The nanobody in these rounds covers a patch of strands and loops on a head-tail adaptor protein from Eubacteriales, where aromatic and aliphatic side chains lie among charged ones. Every structure and every effect on binding described here is computed, not measured.

The target sequence is: MFYETKIEILQSPEDIPIKTIDADVQPYSGSVDFDYGLSLELSKRVFCDADTEISEELYCRIDTVYYKILDIKGWRDHMEIFLYECKRQVV

The starting nanobody is: QVQLQESGGGLVQAGGSLRLSCAASGTSGPPFLMGWYRQAPGKEREFVATIEIYAGPIYADSVKGRFTISRDNAKNTVYLQMNSLKPEDTAVYYCAVYLSARRRTGYWGQGTQVTVSS

Modelled complex:
Amino acid sequence: MFYETKIEILQSPEDIPIKTIDADVQPYSGSVDFDYGLSLELSKRVFCDADTEISEELYCRIDTVYYKILDIKGWRDHMEIFLYECKRQVV
Amino acid sequence: QVQLQESGGGLVQAGGSLRLSCAASGTSGPPFLMGWYRQAPGKEREFVATIEIYAGPIYADSVKGRFTISRDNAKNTVYLQMNSLKPEDTAVYYCAVYLSARRRTGYWGQGTQVTVSS
């Protein structure tokens, strides 16, 4: 597994990073389904070393783009992280 | 524990507007998603709109351009501005919150009736 990209792990997009990790970041086309037709589209899949500090409660930043961690699949020595892009909100 | 209080429903003529509000309490912070669903008589409940803390809103195709969702994280309150209402929008509207990305089922309000007459 080639971890050629650095990604920042954050409590929120408003916080400074908790840590930076090395990861393999791939484009991903999939979705997470919620009740009654709500579906959140995933845009990235990330492979990295297993890390108990990373959970679905967190966000990450890749380059200049923020993502919400929607799902994590754990394996013996690594994990997959599935990302939902935080597109800019008009407020 | 988690409680949702909806308001703003009512009777309105086609082409009119309504604004729904839903305040959430009993959470340990802003919910991951706050949103609205609706159920018309004889139909299954369907998604209308949702909004994440830091990301932009998501709308069902049937309401895009007419409905606007927003949230006030300090008040844990979500709003639905419904414009250009049609008789087909008649339904009970339910507020729903999802506390985290792991939970694929939400907490639900009691519902508020919206009736659009022609």

Residues are numbered sequentially along each chain, not by an antibody scheme. Each round mutates the parent sequence, meaning the best design so far, and is compared with it. All mutations are in the binder.

What do serine in place of Gly56 and valine in place of Ile58, both in CDR2, do to binding? They leave predicted binding about unchanged, and the parent sequence stays. Gly56 makes a backbone hydrogen bond with target Lys87, and Ile58 rests against target Leu40 and Tyr84; their replacements only graze the target. The binder's Leu33 gains contact with Leu40, which may partly compensate.

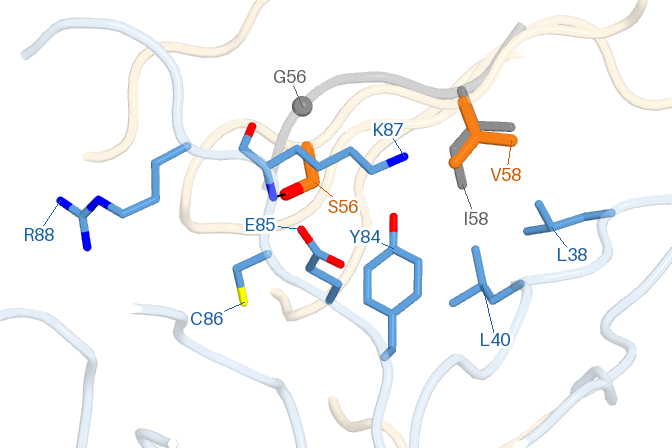
Serine for Gly56 and valine for Ile58 near target Leu40, Tyr84 and Lys87, with old side chains gray, new ones orange and target residues blue. In every panel, a dashed line is a polar contact in that particular model; the text counts only contacts that most of the models share.

Are leucine in place of Glu52 and valine in place of Ala55, also in CDR2, neutral for binding? No, they are predicted to be strongly detrimental and are dropped. Leucine cannot make the glutamate's hydrogen bond to target Tyr59 and meets target Leu40 instead. Valine keeps alanine's contacts with target Tyr84 and Cys86, but the binder's Phe32, Ile58 and Gly106 lose contacts. Losing a polar side chain may matter, though neither mutation is isolated.

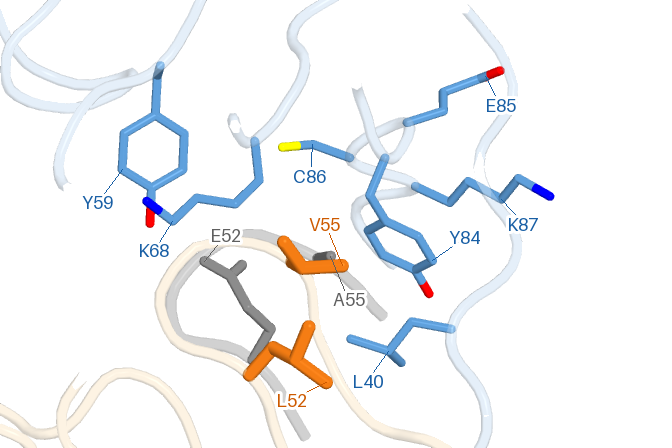
Leucine for Glu52 and valine for Ala55 near target Leu40, Tyr59, Tyr84 and Cys86.

How do tyrosine in place of Ala55 and histidine in place of Gly56 affect recognition of the target? Predicted recognition suffers, so the parent sequence stands. Position 55 leaves target Tyr84 and Cys86 for Gln89, and histidine touches target Lys87 without glycine's backbone hydrogen bond. Two adjacent rings may be awkward for this loop.

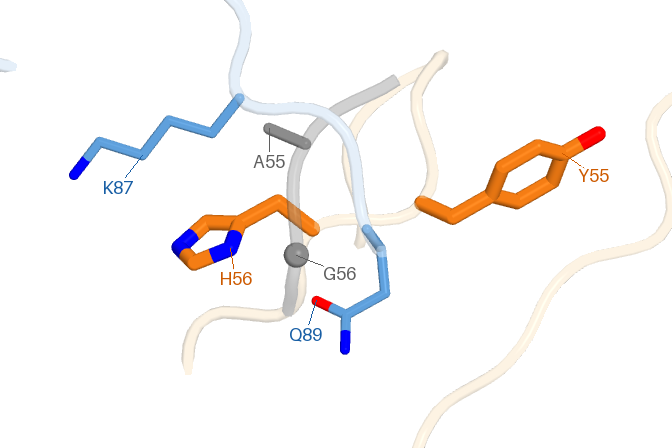
Tyrosine for Ala55 and histidine for Gly56 near target Lys87 and Gln89, with the old binder laid onto the new pose.

Do alanine in place of Tyr54 in CDR2 and valine in place of Gly106 in CDR3 leave binding unchanged? No, predicted binding goes down, and neither is kept. Tyrosine spans target Ser12, Pro13, Glu14 and Tyr59, whereas alanine reaches only Pro13 and Tyr59. Valine trades a backbone hydrogen bond to target Asp35 for contact with Tyr36, and the binder's Tyr98 and Trp108 also lose contacts with Asp35. Either site could be responsible.

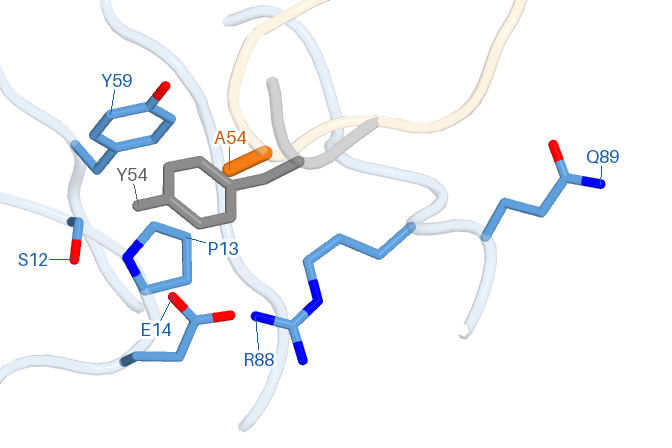
Alanine for Tyr54 near target Ser12, Pro13, Glu14 and Tyr59.

What happens to binding with threonine in place of Tyr54, glycine in place of Ala55 and, in CDR3, glycine in place of Ser100? Predicted binding is enhanced, and this becomes the parent sequence. Threonine retains target Pro13, adds Cys86 and donates or accepts a hydrogen bond at the Lys87 backbone. Gly55 gives up alanine's contacts with target Tyr84 and Cys86, while position 100 skims target Glu57 as before. The binder's Phe32 leaves target Phe34 and gains Tyr59 and Tyr84, and Glu52 loses its bond to Tyr59. The smaller residues may let the loops settle differently, but the credit belongs to the set.

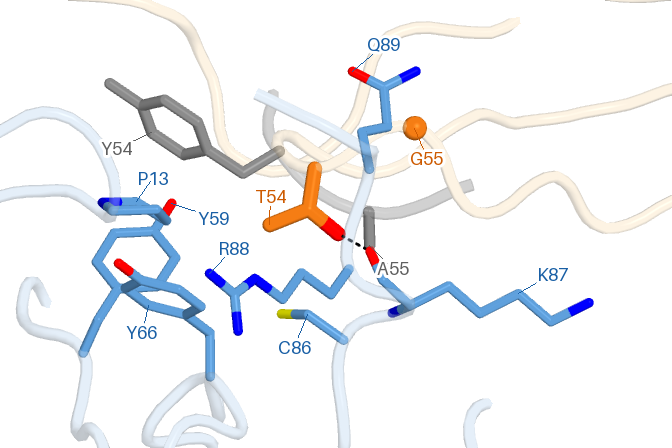
Threonine for Tyr54 and glycine for Ala55 near target Pro13, Cys86, Lys87 and Gln89.

Is it neutral to put leucine in place of both Pro30 in CDR1 and Arg102 in CDR3? Yes, the prediction is neutral, and the parent sequence is retained. Proline only brushes target Glu14, arginine forms a salt bridge with target Glu56, and neither leucine makes a lasting contact. The bridge seems dispensable, perhaps because water competes for the charges.

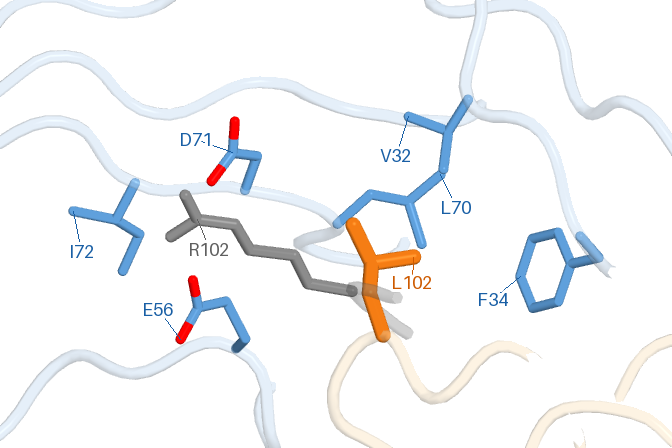
Leucine for Arg102, with target Glu56, Leu70 and Asp71.

How well is the target recognised with valine in place of Gly55? Modelled recognition suffers, so glycine stays. Glycine lightly touches target Lys87 and Gln89; valine sits against Gln89, while the binder's Arg102 loses contact with target Glu56. These contacts explain little, but valine branches close to the backbone and may restrict the loop's shape.

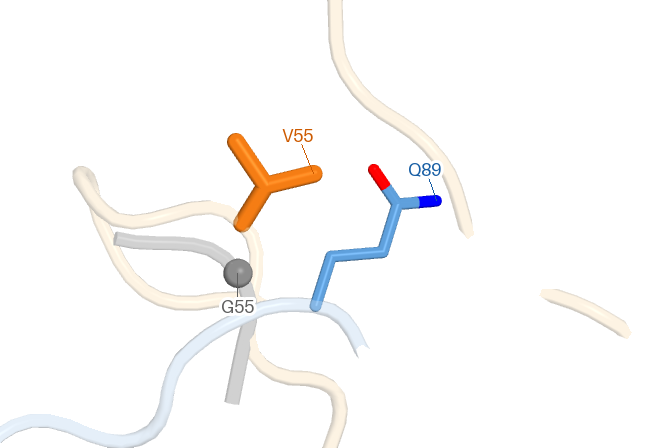
Valine for Gly55 beside target Gln89.

Does serine in place of Arg103, in CDR3, leave binding unchanged? Yes, it is essentially unchanged in the prediction, and arginine remains. Neither side chain contacts the target consistently in this design, so there is probably little to lose.

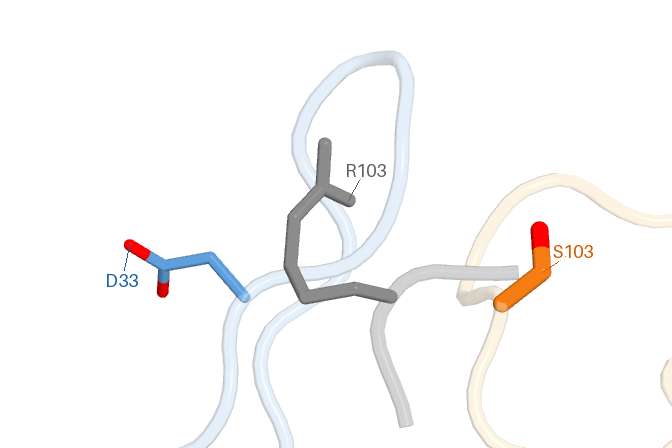
Serine for Arg103, with target Asp33.

What does tyrosine in place of Gly55 do to binding? It leaves computed binding about the same and is not adopted. Instead of skimming target Lys87 and Gln89, the position now skims Glu14, and the binder's Phe32 loses target Leu70. Since a large ring is tolerated, size alone is unlikely to explain valine's result.

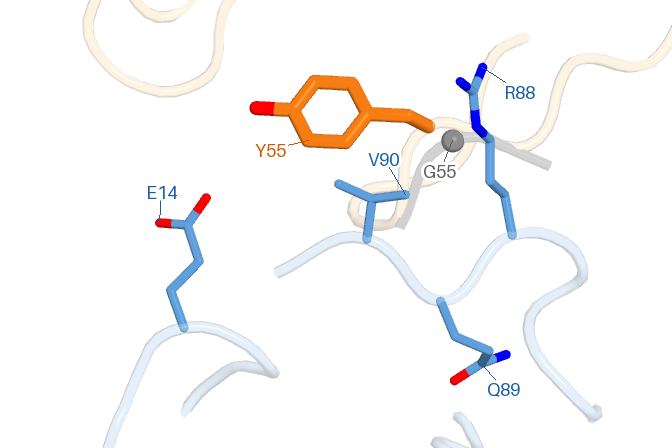
Tyrosine for Gly55 near target Glu14, Arg88 and Gln89.

Are leucine in place of Ile53 in CDR2 and asparagine in place of Tyr98 in CDR3 neutral changes? No, they are predicted to be detrimental and are discarded. Position 53 still meets target Pro13 and Tyr59, and position 98 still meets target Phe34, so the partners do not explain the drop. A small amide may cover Phe34 less well than a ring, but leucine's different branching could also contribute.

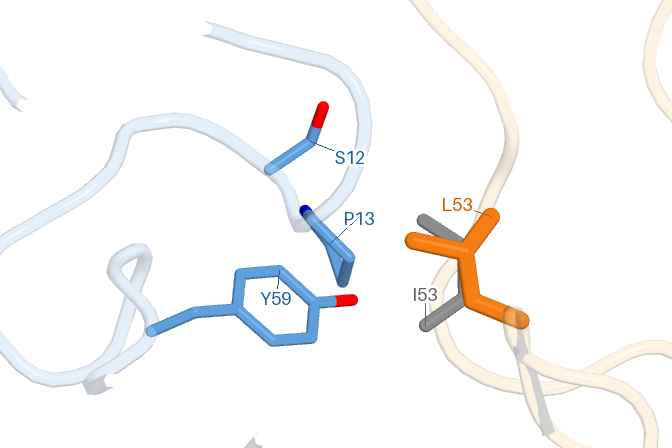
Leucine for Ile53 near target Ser12, Pro13 and Tyr59.

What is the effect on recognition of leucine in place of Thr54? Predicted recognition improves, giving a new parent sequence. Leucine gives up the hydrogen bond to the target's Lys87 backbone, keeps Pro13 and Cys86, and adds Tyr66 and Arg88. This single mutation suggests that filling the space among these side chains with hydrocarbon is worth more than that bond.

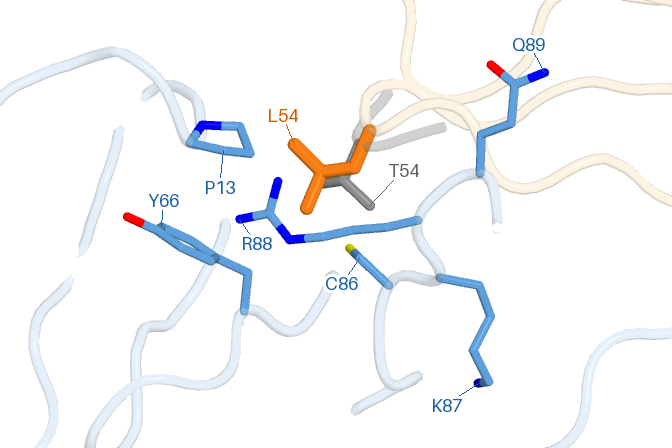
Leucine for Thr54 among target Pro13, Tyr66, Cys86 and Arg88.

Do aspartate in place of Gly55 and threonine in place of Leu99, in CDR3, leave binding unchanged? No, predicted binding goes up, and both enter the parent sequence. Aspartate preserves the backbone hydrogen bond that glycine now makes with target Gln89. Leucine grazes target Lys68, while threonine also grazes Glu56 and Glu57, polar surroundings that may suit its hydroxyl. Elsewhere in CDR3, Tyr98 gains target Leu70, Arg104 gains target Val32, and Arg103 forms a salt bridge with Glu56. A better-seated CDR3 is plausible, though the two mutations cannot be separated.

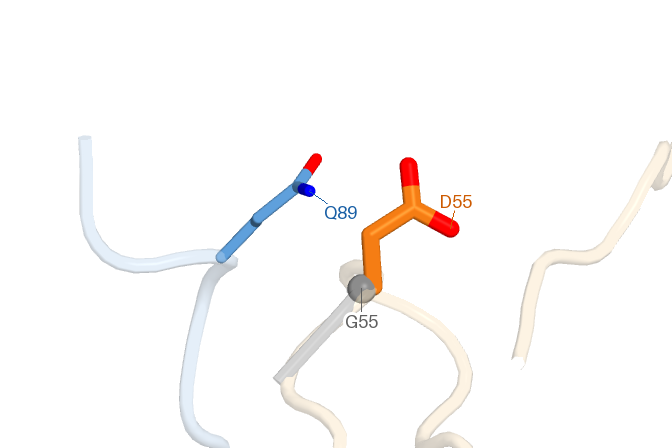
Aspartate for Gly55 beside target Gln89.

What does phenylalanine in place of Leu33, in CDR1, do to binding? It severely impairs predicted binding, so leucine stays. Leucine lies against target Phe34, and phenylalanine touches Leu38 as well. The added contact does not account for the loss; the rigid ring may fit poorly in this hydrophobic space.

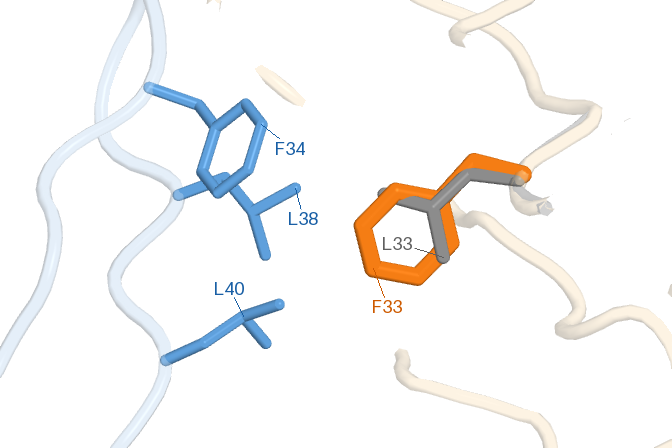
Phenylalanine for Leu33 near target Phe34, Leu38 and Leu40.

Is alanine in place of Leu33 a neutral change? No, it is predicted to be highly detrimental and is rejected. Alanine no longer reaches target Phe34. The binder's Phe47 and Thr50 lose target Leu38, and Phe47 loses its backbone hydrogen bond with target Tyr36, despite new CDR3 backbone bonds to target Asp35. With both larger and smaller side chains faring badly, the site appears to need leucine's size and shape.

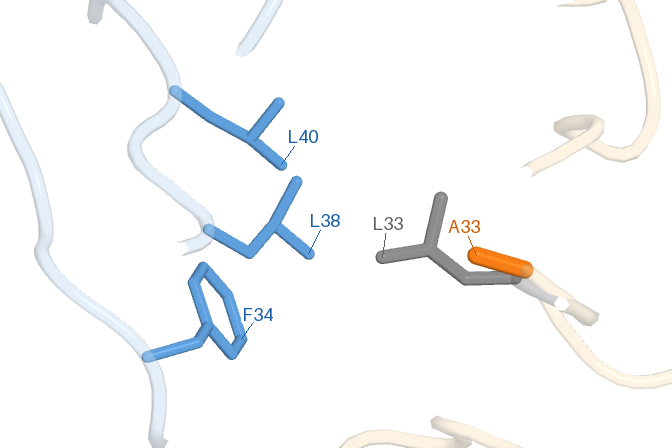
Alanine for Leu33 near target Phe34, Leu38 and Leu40.

How does tyrosine in place of Ser28, in CDR1, affect recognition? Modelled recognition looks essentially the same, and serine is kept. Serine just reaches target Gln11, whereas tyrosine lies against it and hydrogen-bonds to target Asp15. Such contacts at the rim may do little more than replace those with water.

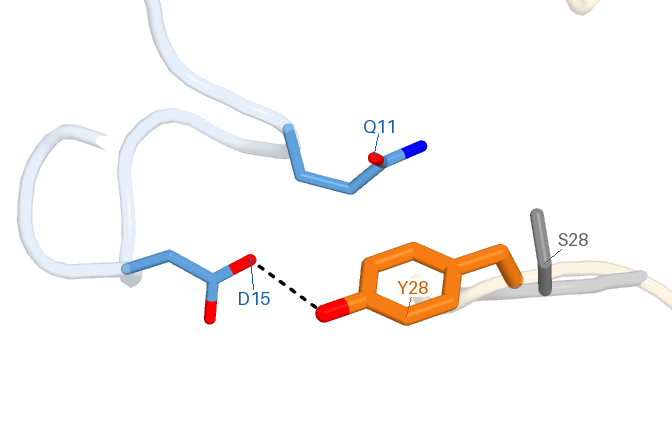
Tyrosine for Ser28 near target Gln11 and Asp15.

Does leucine in place of Phe32, in CDR1, leave binding unchanged? No, predicted binding falls sharply, and the parent sequence stands. The ring sits among target Leu40, Tyr59, Lys68 and Tyr84. Leucine keeps Lys68 and Tyr84 but loses Leu40 and engages Tyr59 through a backbone hydrogen bond. The binder shifts, gaining contacts around target Gln11 and Ser12 while losing others at Phe34, Tyr36 and Leu38. The ring probably anchors the whole pose.

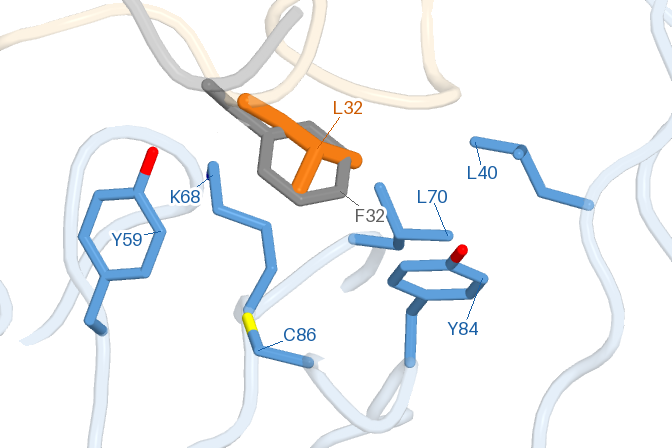
Leucine for Phe32 among target Leu40, Tyr59, Lys68 and Tyr84.

The best design comes from the twelfth round and carries Leu54, Asp55, Thr99 and Gly100. It is predicted to bind far better than the starting nanobody, with a confidently modelled interface.

Its sequence is: QVQLQESGGGLVQAGGSLRLSCAASGTSGPPFLMGWYRQAPGKEREFVATIEILDGPIYADSVKGRFTISRDNAKNTVYLQMNSLKPEDTAVYYCAVYTGARRRTGYWGQGTQVTVSS

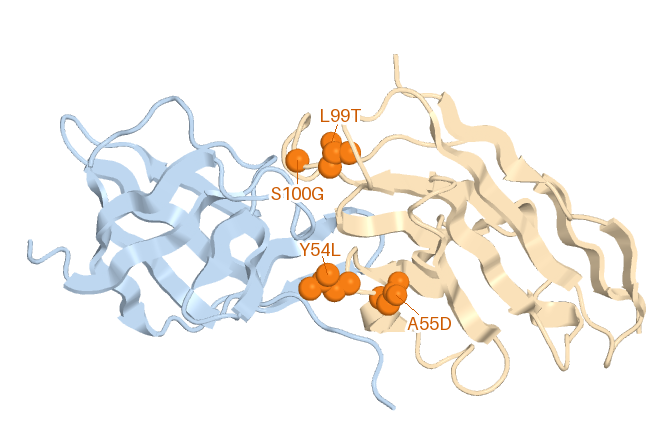
The final complex, with the target pale blue, the binder pale orange and side chains that differ from the start as orange spheres.

The predictions favor a binder built on well-fitted hydrophobic side chains: an aromatic ring at 32 among target Leu40, Tyr59, Lys68 and Tyr84, leucine at 33 against Phe34, and leucine at 54 among Pro13, Tyr66, Cys86 and Arg88. The binder's framework residues Tyr37, Arg45, Phe47 and Trp108 hold target Tyr36, although they are not varied here.

Evidence from paired mutations more tentatively supports keeping the binder's Glu52, which finally hydrogen-bonds to target Tyr84 and the Lys87 backbone, along with Ile53 and Tyr98. It also supports Asp55 together with Thr99, with positions 55 and 56 bonding backbone to backbone with target Gln89 and Lys87. The predictions argue against leucine at 32, enlarging or shrinking Leu33, and valine at 55, and they show little return from extra rim contacts at 28.